Student: The target is a 4'-phosphopantetheinyl transferase family protein from unclassified Streptomyces. Its sequence is: MRIGVDIEQVRPVDLNALASAVLSEAERDYLVDIEPYLRQAAFMRCWTRKEAVVKASGIGIEAILWQIDVQPWEPRAVVEHRVVGCPTAIWAIRDLPAGPGCSASLALPAEAQPLLDFGRDRGTPSPTDTTVAQEATQWRPPPRVQVRTARPTA
The starting binder, 65 residues long, is: QYYEPVPEDDKDESDILFIALKEMAKKMKKYKDPEGKKQMKAMIDHFAPYLTEEMVKELNEILEQ

The predicted pose of the binder on its target:
């Protein structure tokens, strides 16, 4: 089974210079919609999620990061990333609790997703997670137009 | 290391978690940033209940080298 992991310190980066090369359209929309002081951490979350998938898939430096949508607004992501010679194309991603100064992400094949449940559902809610919950769970992307409904439907 | 080992599909949660933490600990050791090491230590402690004592010992040794 292939896995990938990445950890990075959150630090100021030039988001205007990096966004088009690193972020999908939906990820850029998310960063614009959140408070400015959160954007460096959200960018780094995208970065570590993408790096984890890239490492797991084995594509190396040929990765086109903006094509790998990692859904930073979700506590977990399921990502399609198809690489020639890799039997897995659907990856499950979980962020690891690295604190506000770091971002860490783990990727593994989607069929192994139950293995991402470590540290969950042991029966004890975490009363100290309020800040994280406010940051992560409030945003949702606009509904994506999937097929032929680009026109207003309602 | 992380580029080589797709652990075979016979691994459990503890093995996968240990491999991931070890790679991150090696990376944070190279940073030599006290804040990064502190955060890595906290993450090891958070996941310690899902690891063997020997795994936790090895992770902490990596951070201190």
């Amino acid at each position: 089974m292939r896995i990938g992991v990445d950890i990075e310190q959150v630090r100021p980066v030039d988001l205007n210079a990096l966004a088009s090369a690193v972020l999908s359209e939906a990820e850029r929309d998310y960063l614009v919609d959140i408070e400015p002081y959160l954007r460096q951490a959200a960018f780094m979350r995208c970065w570590t999620r993408k790096e984890a998938v890239v490492k797991a898939s084995g594509i190396g430096i040929e990765a086109i990061l903006w094509q790998i949508d990692v859904q930073p607004w979700e506590p977990r992501a399921v990502v399609e990333h198809r690489v020639v010679g890799c039997p897995t194309a659907i990856w499950a991603i979980r962020d690891l609790p690295a604190g506000p100064g770091c971002s860490a992400s783990l990727a593994l094949p989607a069929e192994a997703q139950p293995l991402l449940d470590f540290g969950r559902d042991r029966g004890t809610p975490s009363p100290t997670d309020t800040t994280v919950a406010q940051e992560a769970t409030q945003w949702r992307p606009p509904p994506r137009v999937q097929v032929r409904t680009a026109r207003p439907t309602a | 290391q992380y580029y080589e080992p797709v652990p075979e599909d016979d691994k459990d949660e503890s093995d996968i978690l240990f491999i991931a933490l070890k790679e991150m600990a090696k990376k944070m050791k190279k940073y030599k940033d006290p804040e990064g090491k502190k955060q890595m230590k906290a993450m090891i402690d958070h996941f310690a209940p899902y690891l063997t004592e020997e795994m936790v010992k090895e992770l902490n040794e990596i951070l201190e080298q």
Whenever we talk about binding here, we mean what a model predicts; the structures are computed too, and nothing has been measured.

The first mutant carries Asp12→Thr, Tyr31→Glu and Gln39→Ala. Asp12 only grazes the target's Leu115, Tyr31 hydrogen-bonds to the target's Glu8, and Gln39 lies against Gly101 and Cys102. Do these mutations weaken the interaction between the binder and the target?

Tutor: No, the interaction is predicted to tighten, and by a large margin, so this mutant becomes the current lead. Ala39 now rests on Ala98 and Cys102, where a small nonpolar side chain probably fits well. Thr12 has no lasting contact, and Glu31 sits near Glu8, like charge beside like. The three mutations can't be credited separately.

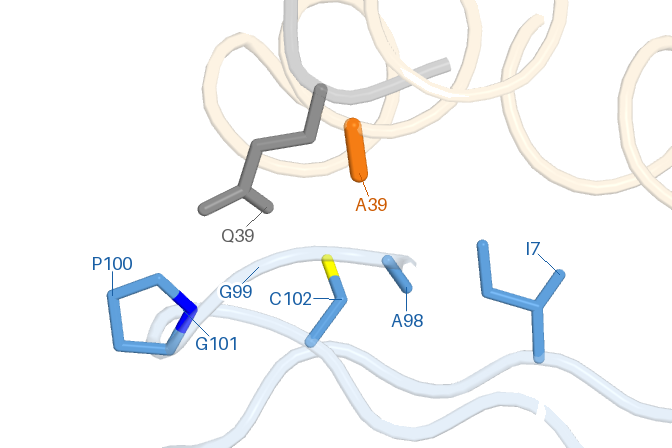
Close-up of the binder's Gln39→Ala, old side chain gray and new one orange, with the target's Ile7, Ala98, Gly99, Pro100, Gly101 and Cys102 in blue. Only one of the repeated predictions is pictured each time, with dashes for its possible hydrogen bonds; the text goes by what most predictions agree on, which may be fewer bonds.

Student: Next come Asp10→Glu, Ala20→Pro and Lys27→Ala. Asp10 touches nothing steadily and Ala20 sits against the target's Val5. Lys27 forms salt bridges with Asp6 and Glu8 and hydrogen-bonds to the backbone of Ile7. Do they favour or disfavour binding?

Tutor: They are predicted to disfavour it strongly, so the lead stands. The model finds no trustworthy arrangement of the two proteins, which leaves no new contacts to read. One likely factor is that alanine has no charge to offer Asp6 and Glu8.

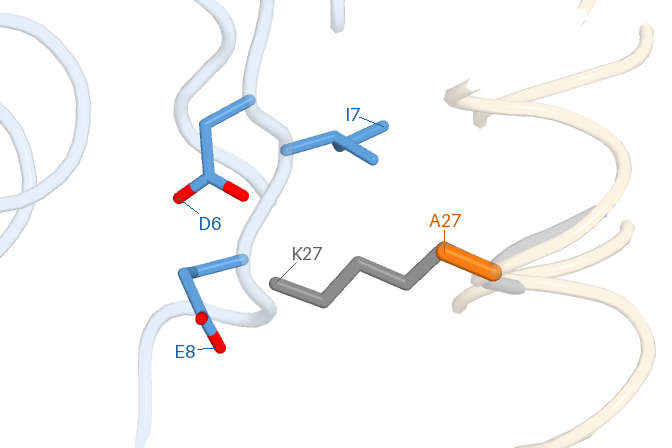
Close-up of the binder's Lys27→Ala, laid onto the earlier design's pose, with the target's Asp6, Ile7 and Glu8.

Student: Claim: the Glu13→Pro, Gly36→Met variant and the current lead bind the target about equally. Glu13, at the start of the first helix, touches Phe118; Gly36, in the second, just brushes Cys102. True or false?

Tutor: False; the variant is predicted to bind better, and it takes over as the lead. Pro13 reaches both Leu115 and Phe118, while Met36 covers Ile7 and Glu8. Presumably the added nonpolar surface helps, though the pair was tested only together.

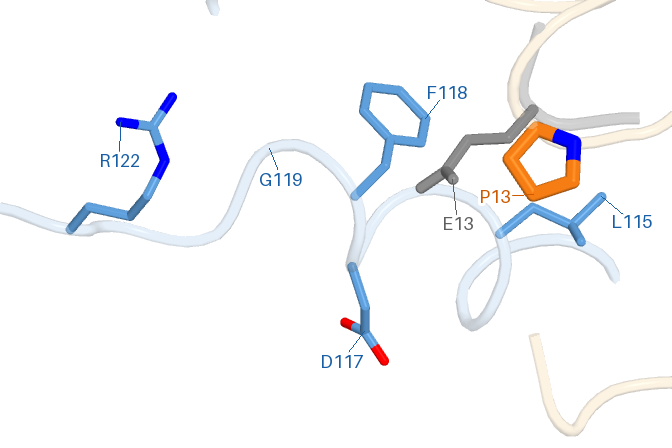
Close-up of the binder's Glu13→Pro with the target's Leu115, Asp117, Phe118, Gly119 and Arg122.

Student: Now Ile16→Val, Lys27→Pro, Glu35→Asp and Ala39→Asp. Ile16 packs against Met1 and Leu115, Lys27 holds its salt bridges, Glu35 lies on Gln9, and Ala39 covers Ala98 and Cys102. Does this set weaken the interaction?

Tutor: Yes, the prediction is a much weaker interaction, and the lead is unchanged. No reliable complex emerges. Proline in the middle of a helix tends to disrupt it, and here it also removes the lysine's charge; that may be much of the trouble, but four mutations are entangled.

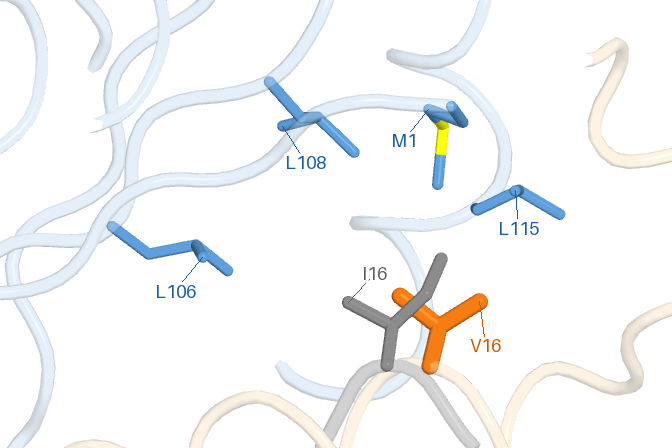
Close-up of the binder's Ile16→Val, laid onto the earlier design's pose, with the target's Met1, Leu106, Leu108 and Leu115.

Student: Comment on Glu8→Met, Lys27→Tyr, Ala39→Gln and Phe47→Leu. The binder's Glu8 merely skims Met1, Lys27 and Ala39 are as before, and Phe47 packs on Leu96, Pro97 and Phe118. Is binding favoured or disfavoured?

Tutor: Strongly disfavoured, by the prediction, so we keep the lead. Again the model can't place the binder with confidence. Tyrosine can't replace lysine's positive charge, a plausible contributor, but the culprit isn't isolated.

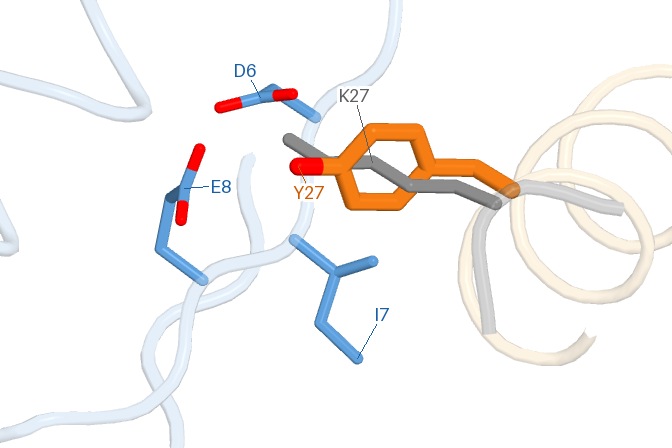
Close-up of the binder's Lys27→Tyr, laid onto the earlier design's pose, with the target's Asp6, Ile7 and Glu8.

Student: Claim: the Met43→Gln, Phe47→Tyr variant and the current lead bind about equally. Met43 is buried against Leu96, Pro97, Ala98 and Ala104, beside Phe47's patch. True or false?

Tutor: False; the variant is predicted to bind far worse, and the lead remains. No dependable pose survives. My guess is that polar glutamine suits that nonpolar pocket poorly, but this mutant alone can't separate it from the tyrosine.

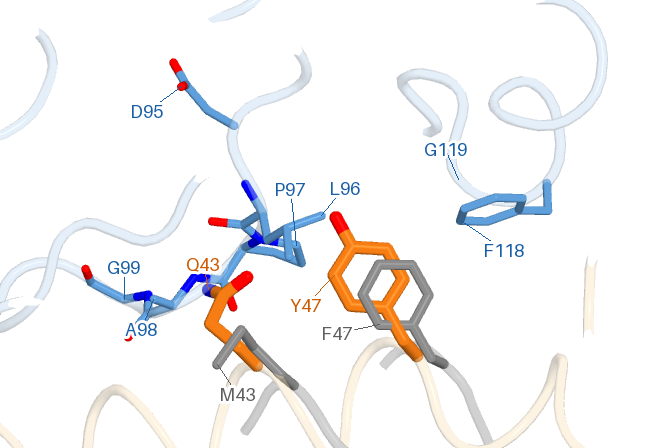
Close-up of the binder's Met43→Gln and Phe47→Tyr, laid onto the earlier design's pose, with the target's Asp95, Leu96, Pro97, Ala98, Gly99, Phe118 and Gly119.

Student: Then Val6→Ala, Ala20→Asn, Met43→Ile and Tyr50→Phe. Val6 has slight contact with Met1, and Ala20 with Ile3, Val5 and Leu106. Met43 fills its pocket; Tyr50 packs on Phe118 and hydrogen-bonds to its backbone. Do they weaken the interaction?

Tutor: Yes, it is predicted to weaken greatly, and the lead holds. The complex can't be modelled with confidence. Phenylalanine lacks the hydroxyl needed for Tyr50's hydrogen bond, which may matter, but any of the four could be responsible.

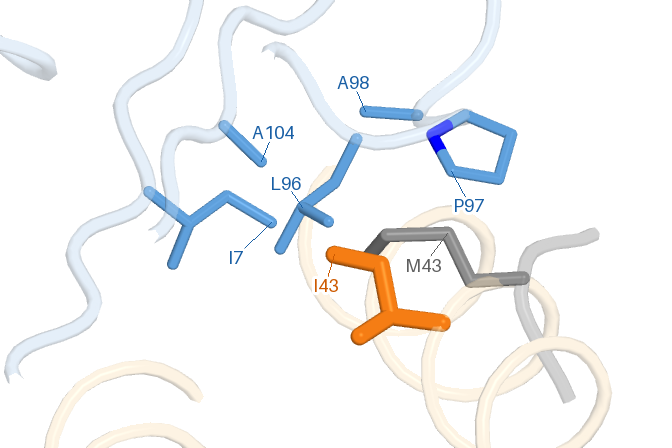
Close-up of the binder's Met43→Ile with the target's Ile7, Leu96, Pro97, Ala98 and Ala104.

Student: What about Met24→Phe, Glu35→Gln and Tyr50→Trp? Met24 packs on Val5, Asp6, Ile7 and Leu96; Glu35 lies on Gln9; Tyr50 is at Phe118. Favourable or not?

Tutor: Markedly unfavourable, according to the prediction, so the lead stays. There is no convincing pose. Bulkier rings at 24 and 50 may crowd the interface, but that is only an inference.

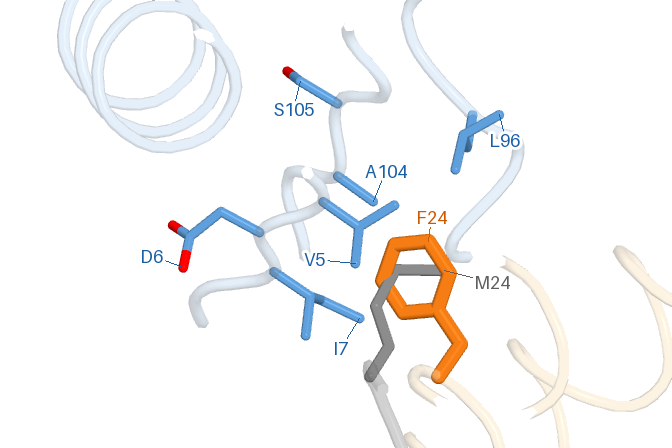
Close-up of the binder's Met24→Phe with the target's Val5, Asp6, Ile7, Leu96, Ala104 and Ser105.

Student: Claim: the His46→Glu, Phe47→Tyr variant and the current lead bind about equally. His46 sits on Pro97; Phe47 touches Leu96, Pro97 and Phe118. True or false?

Tutor: True, about equally, by the prediction, and the lead is kept. Glu46 still rests on Pro97, and Tyr47 keeps Leu96 and Pro97 but not Phe118. Tyrosine is still aromatic, which probably explains why it is tolerated here.

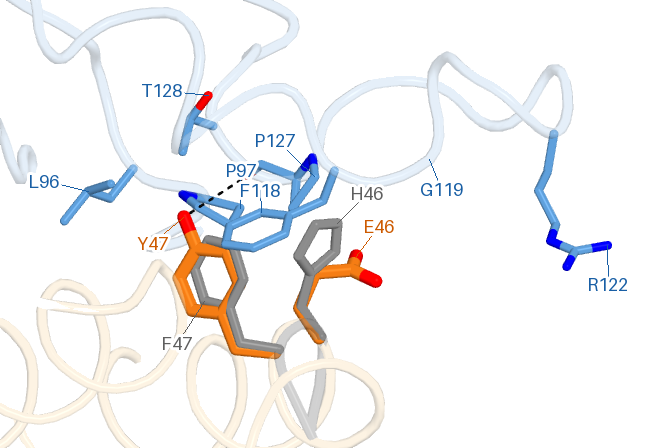
Close-up of the binder's His46→Glu and Phe47→Tyr with the target's Leu96, Pro97, Phe118, Gly119, Arg122, Pro127 and Thr128.

Student: Does the pair Pro13→Ile and Lys27→Asp weaken the interaction? Pro13 touches Leu115 and Phe118, and Lys27 has its salt bridges.

Tutor: Yes, it is predicted to weaken it severely; the lead doesn't change. Ile13 keeps both contacts, but Asp27 has no steady one, and the whole binder shifts. Met24 loses Asp6 and Asp33 loses Gln9, while Tyr50 gains a hydrogen bond to the backbone of Gly119. Repulsion between Asp27 and the target's own acids is the likely reason.

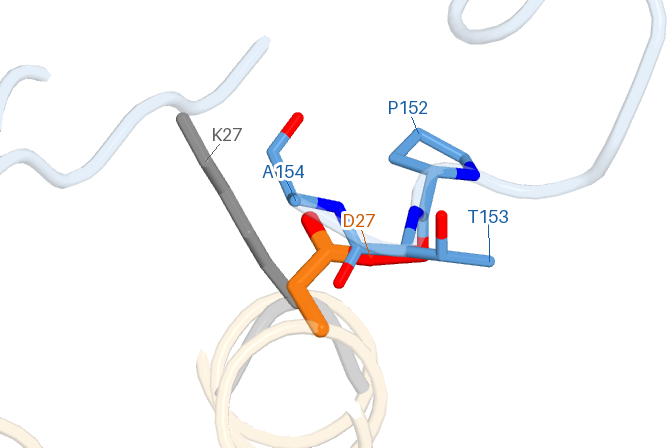
Close-up of the binder's Lys27→Asp, the old binder laid onto the new pose, with the target's Pro152, Thr153 and Ala154.

Student: Comment on Met24→Leu with Tyr50→Gln. Met24 packs on Val5, Asp6, Ile7 and Leu96, and Tyr50 on Phe118. Is binding favoured?

Tutor: No, it is predicted to be strongly disfavoured, and we stay with the lead. The model offers no credible pose. Glutamine has no aromatic ring to set against Phe118, a possible cause, though the leucine isn't cleared.

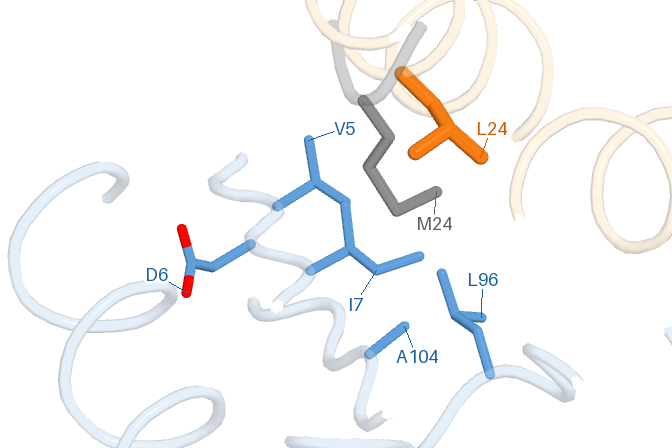
Close-up of the binder's Met24→Leu with the target's Val5, Asp6, Ile7, Leu96 and Ala104.

Student: Claim: a variant with Val6→Ala, Ile16→Gln, Leu17→Gln and Met36→Tyr equals the current lead. Val6 grazes Met1, Ile16 packs on Met1 and Leu115, Leu17 on Phe118, and Met36 on Ile7 and Glu8. True or false?

Tutor: False; it is predicted to bind far worse, so the lead survives. No pose can be trusted. Two polar glutamines replacing nonpolar side chains against Met1, Leu115 and Phe118 probably hurt.

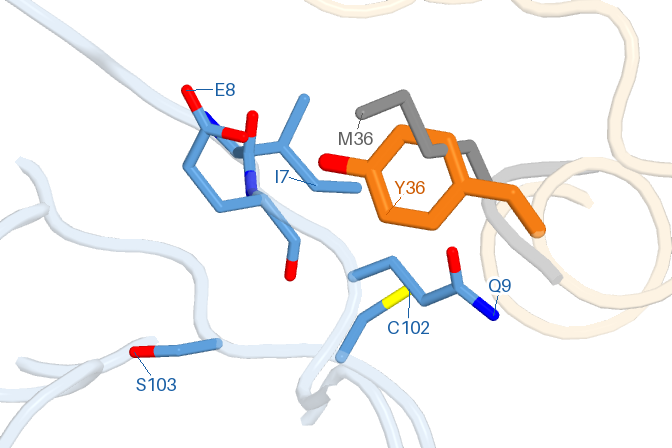
Close-up of the binder's Met36→Tyr, laid onto the earlier design's pose, with the target's Ile7, Glu8, Gln9, Cys102 and Ser103.

Student: Now Glu4→Ile, Ile19→Tyr, Asp33→Asn and Phe47→Tyr. Glu4 has no steady contact, Ile19 packs on Ile3, Asp33 on Gln9, and Phe47 on its usual patch. Is the interaction weakened?

Tutor: No, it is predicted to tighten, and this mutant becomes the current lead. Ile4 packs on Ile3 and Val5 and pairs backbone to backbone with Ile3. The binder's unchanged Tyr3 now covers Arg2 and Ala56 and makes a backbone hydrogen bond with Lys55. Asn33 hydrogen-bonds to Gln9, Tyr47 keeps its contacts, and Tyr19 hardly reaches Ile3. Nonpolar Ile4 probably suits its neighbours better than a charge, but the gain belongs to the group.

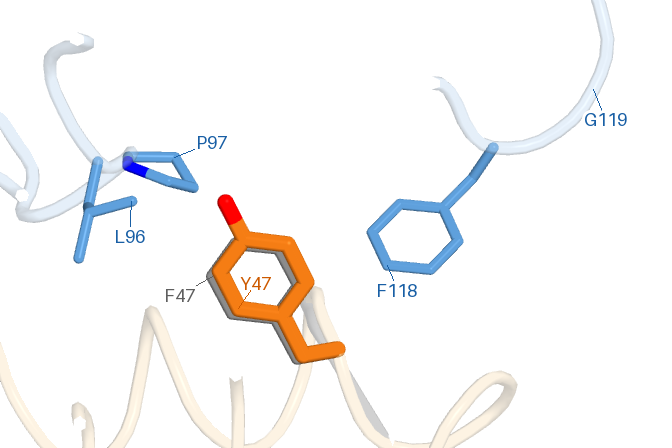
Close-up of the binder's Phe47→Tyr with the target's Leu96, Pro97, Phe118 and Gly119.

Student: Would Glu8→Tyr, Glu23→Arg, Lys27→Tyr and Glu35→Arg favour binding? The binder's Glu8 skims Met1, Glu23 lies on Val5, Lys27 has its salt bridges, and Glu35 is on Gln9.

Tutor: They are predicted to disfavour it, so the lead stays put. Arg23 and Arg35 keep their contacts, and Tyr8 has none that lasts. Tyr27 packs on Val5 and Ile7 but, being uncharged, loses the salt bridges, the likeliest cost.

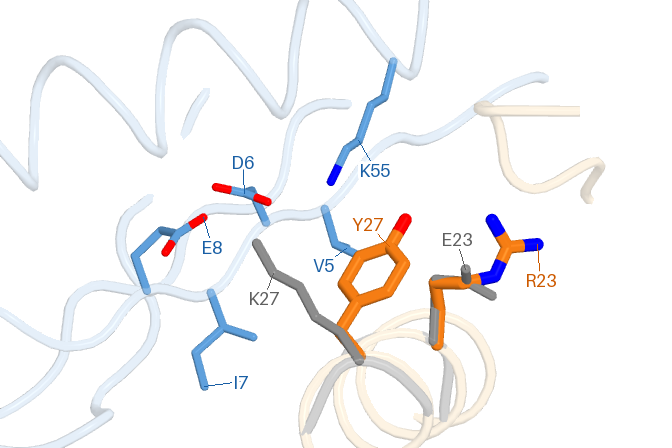
Close-up of the binder's Glu23→Arg and Lys27→Tyr with the target's Val5, Asp6, Ile7, Glu8 and Lys55.

Student: Claim: the Lys11→Tyr, Met36→Asn variant and the current lead are equal binders. Lys11 packs on Met1, and Met36 on Ile7 and Glu8. True or false?

Tutor: False; the variant is predicted to bind worse, and the lead is retained. Tyr11 stays on Met1 and adds a hydrogen bond to its backbone. Asn36 hydrogen-bonds to Gln9 but gives up Ile7 and Glu8. Nearby, Glu35 loses Gln9, Ala39 loses Ala98 and Met43 loses Pro97, though Met24 gains Ala104 and Met28 gains Ile7. The smaller, polar asparagine probably covers this area less well.

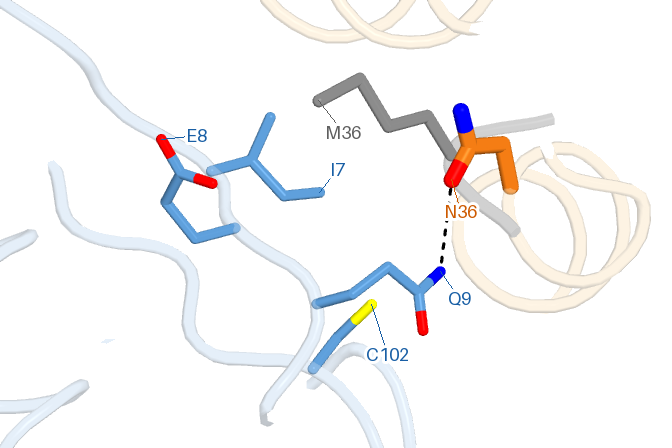
Close-up of the binder's Met36→Asn with the target's Ile7, Glu8, Gln9 and Cys102.

Student: Do Tyr3→Glu, Pro5→Leu, Glu35→Gln and Ala39→Arg weaken the interaction? Tyr3 sits on Arg2 and Ala56, Pro5 skims Met1, Glu35 is on Gln9, and Ala39 on Ala98 and Cys102.

Tutor: Yes, a large weakening is predicted, and the lead is untouched. Glu3 keeps all of Tyr3's contacts, and Leu5 gains Arg2. Arg39 packs on Pro100 and Cys102 and hydrogen-bonds to Pro100's backbone, but Gln35 loses Gln9. Elsewhere, Val6 and Lys11 come off Met1 and Met43 off Leu96, while Met28 gains Ile7 and Met36 gains Gln9 and Cys102. These mixed changes don't fully explain so large a drop.

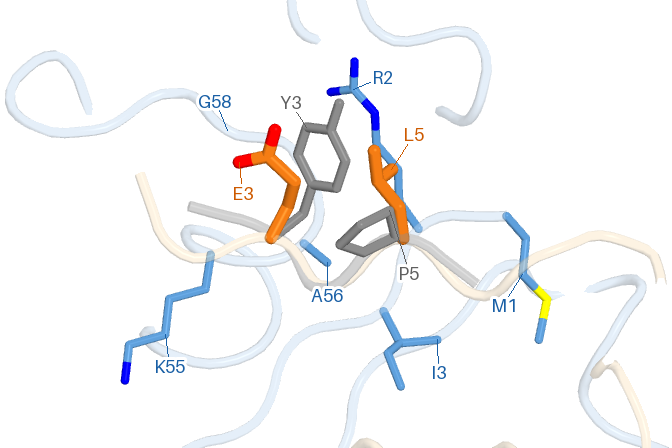
Close-up of the binder's Tyr3→Glu and Pro5→Leu with the target's Met1, Arg2, Ile3, Lys55, Ala56 and Gly58.

Student: So which design comes out on top?

Tutor: The one that introduced Ile4, Tyr19, Asn33 and Tyr47, on top of the earlier gains. It is predicted to bind far better than the starting design. Its sequence is: QYYIPVPEDDKTPSDILFYALKEMAKKMKKEKNPEMKKAMKAMIDHYAPYLTEEMVKELNEILEQ

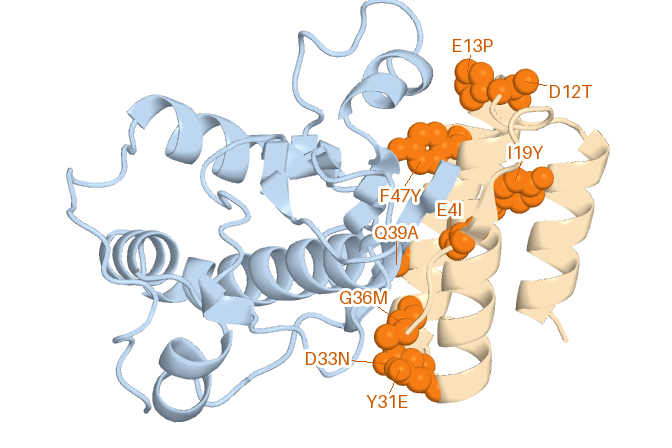
The whole final complex, target pale blue and binder pale orange, with the side chains that differ from the start as orange spheres.

Student: What does this target want from a binder, then?

Tutor: The predictions favor a lysine at 27, facing Asp6 and Glu8: alanine, proline, tyrosine and aspartate all came in losing groups. Around it, they favor nonpolar side chains: Ile16 and Leu17 toward Met1, Leu115 and Phe118, Met24 on Val5, Ile7 and Leu96, and Met43 in the pocket from Leu96 to Ala104. Position 47 accepts phenylalanine or tyrosine, and Tyr50 is best left alone on Phe118. Ala39, Met36, Pro13 and Ile4 all arrived in winning groups, so their individual shares are unknown.

Avoid proline in the middle of the first helix, an acid at 27, and polar side chains in the nonpolar patches. Treat these as cautions, since nearly every mutation was tested in company. Acid near acid isn't always ruinous, either: Glu31 sits close to the target's Glu8 in the best design.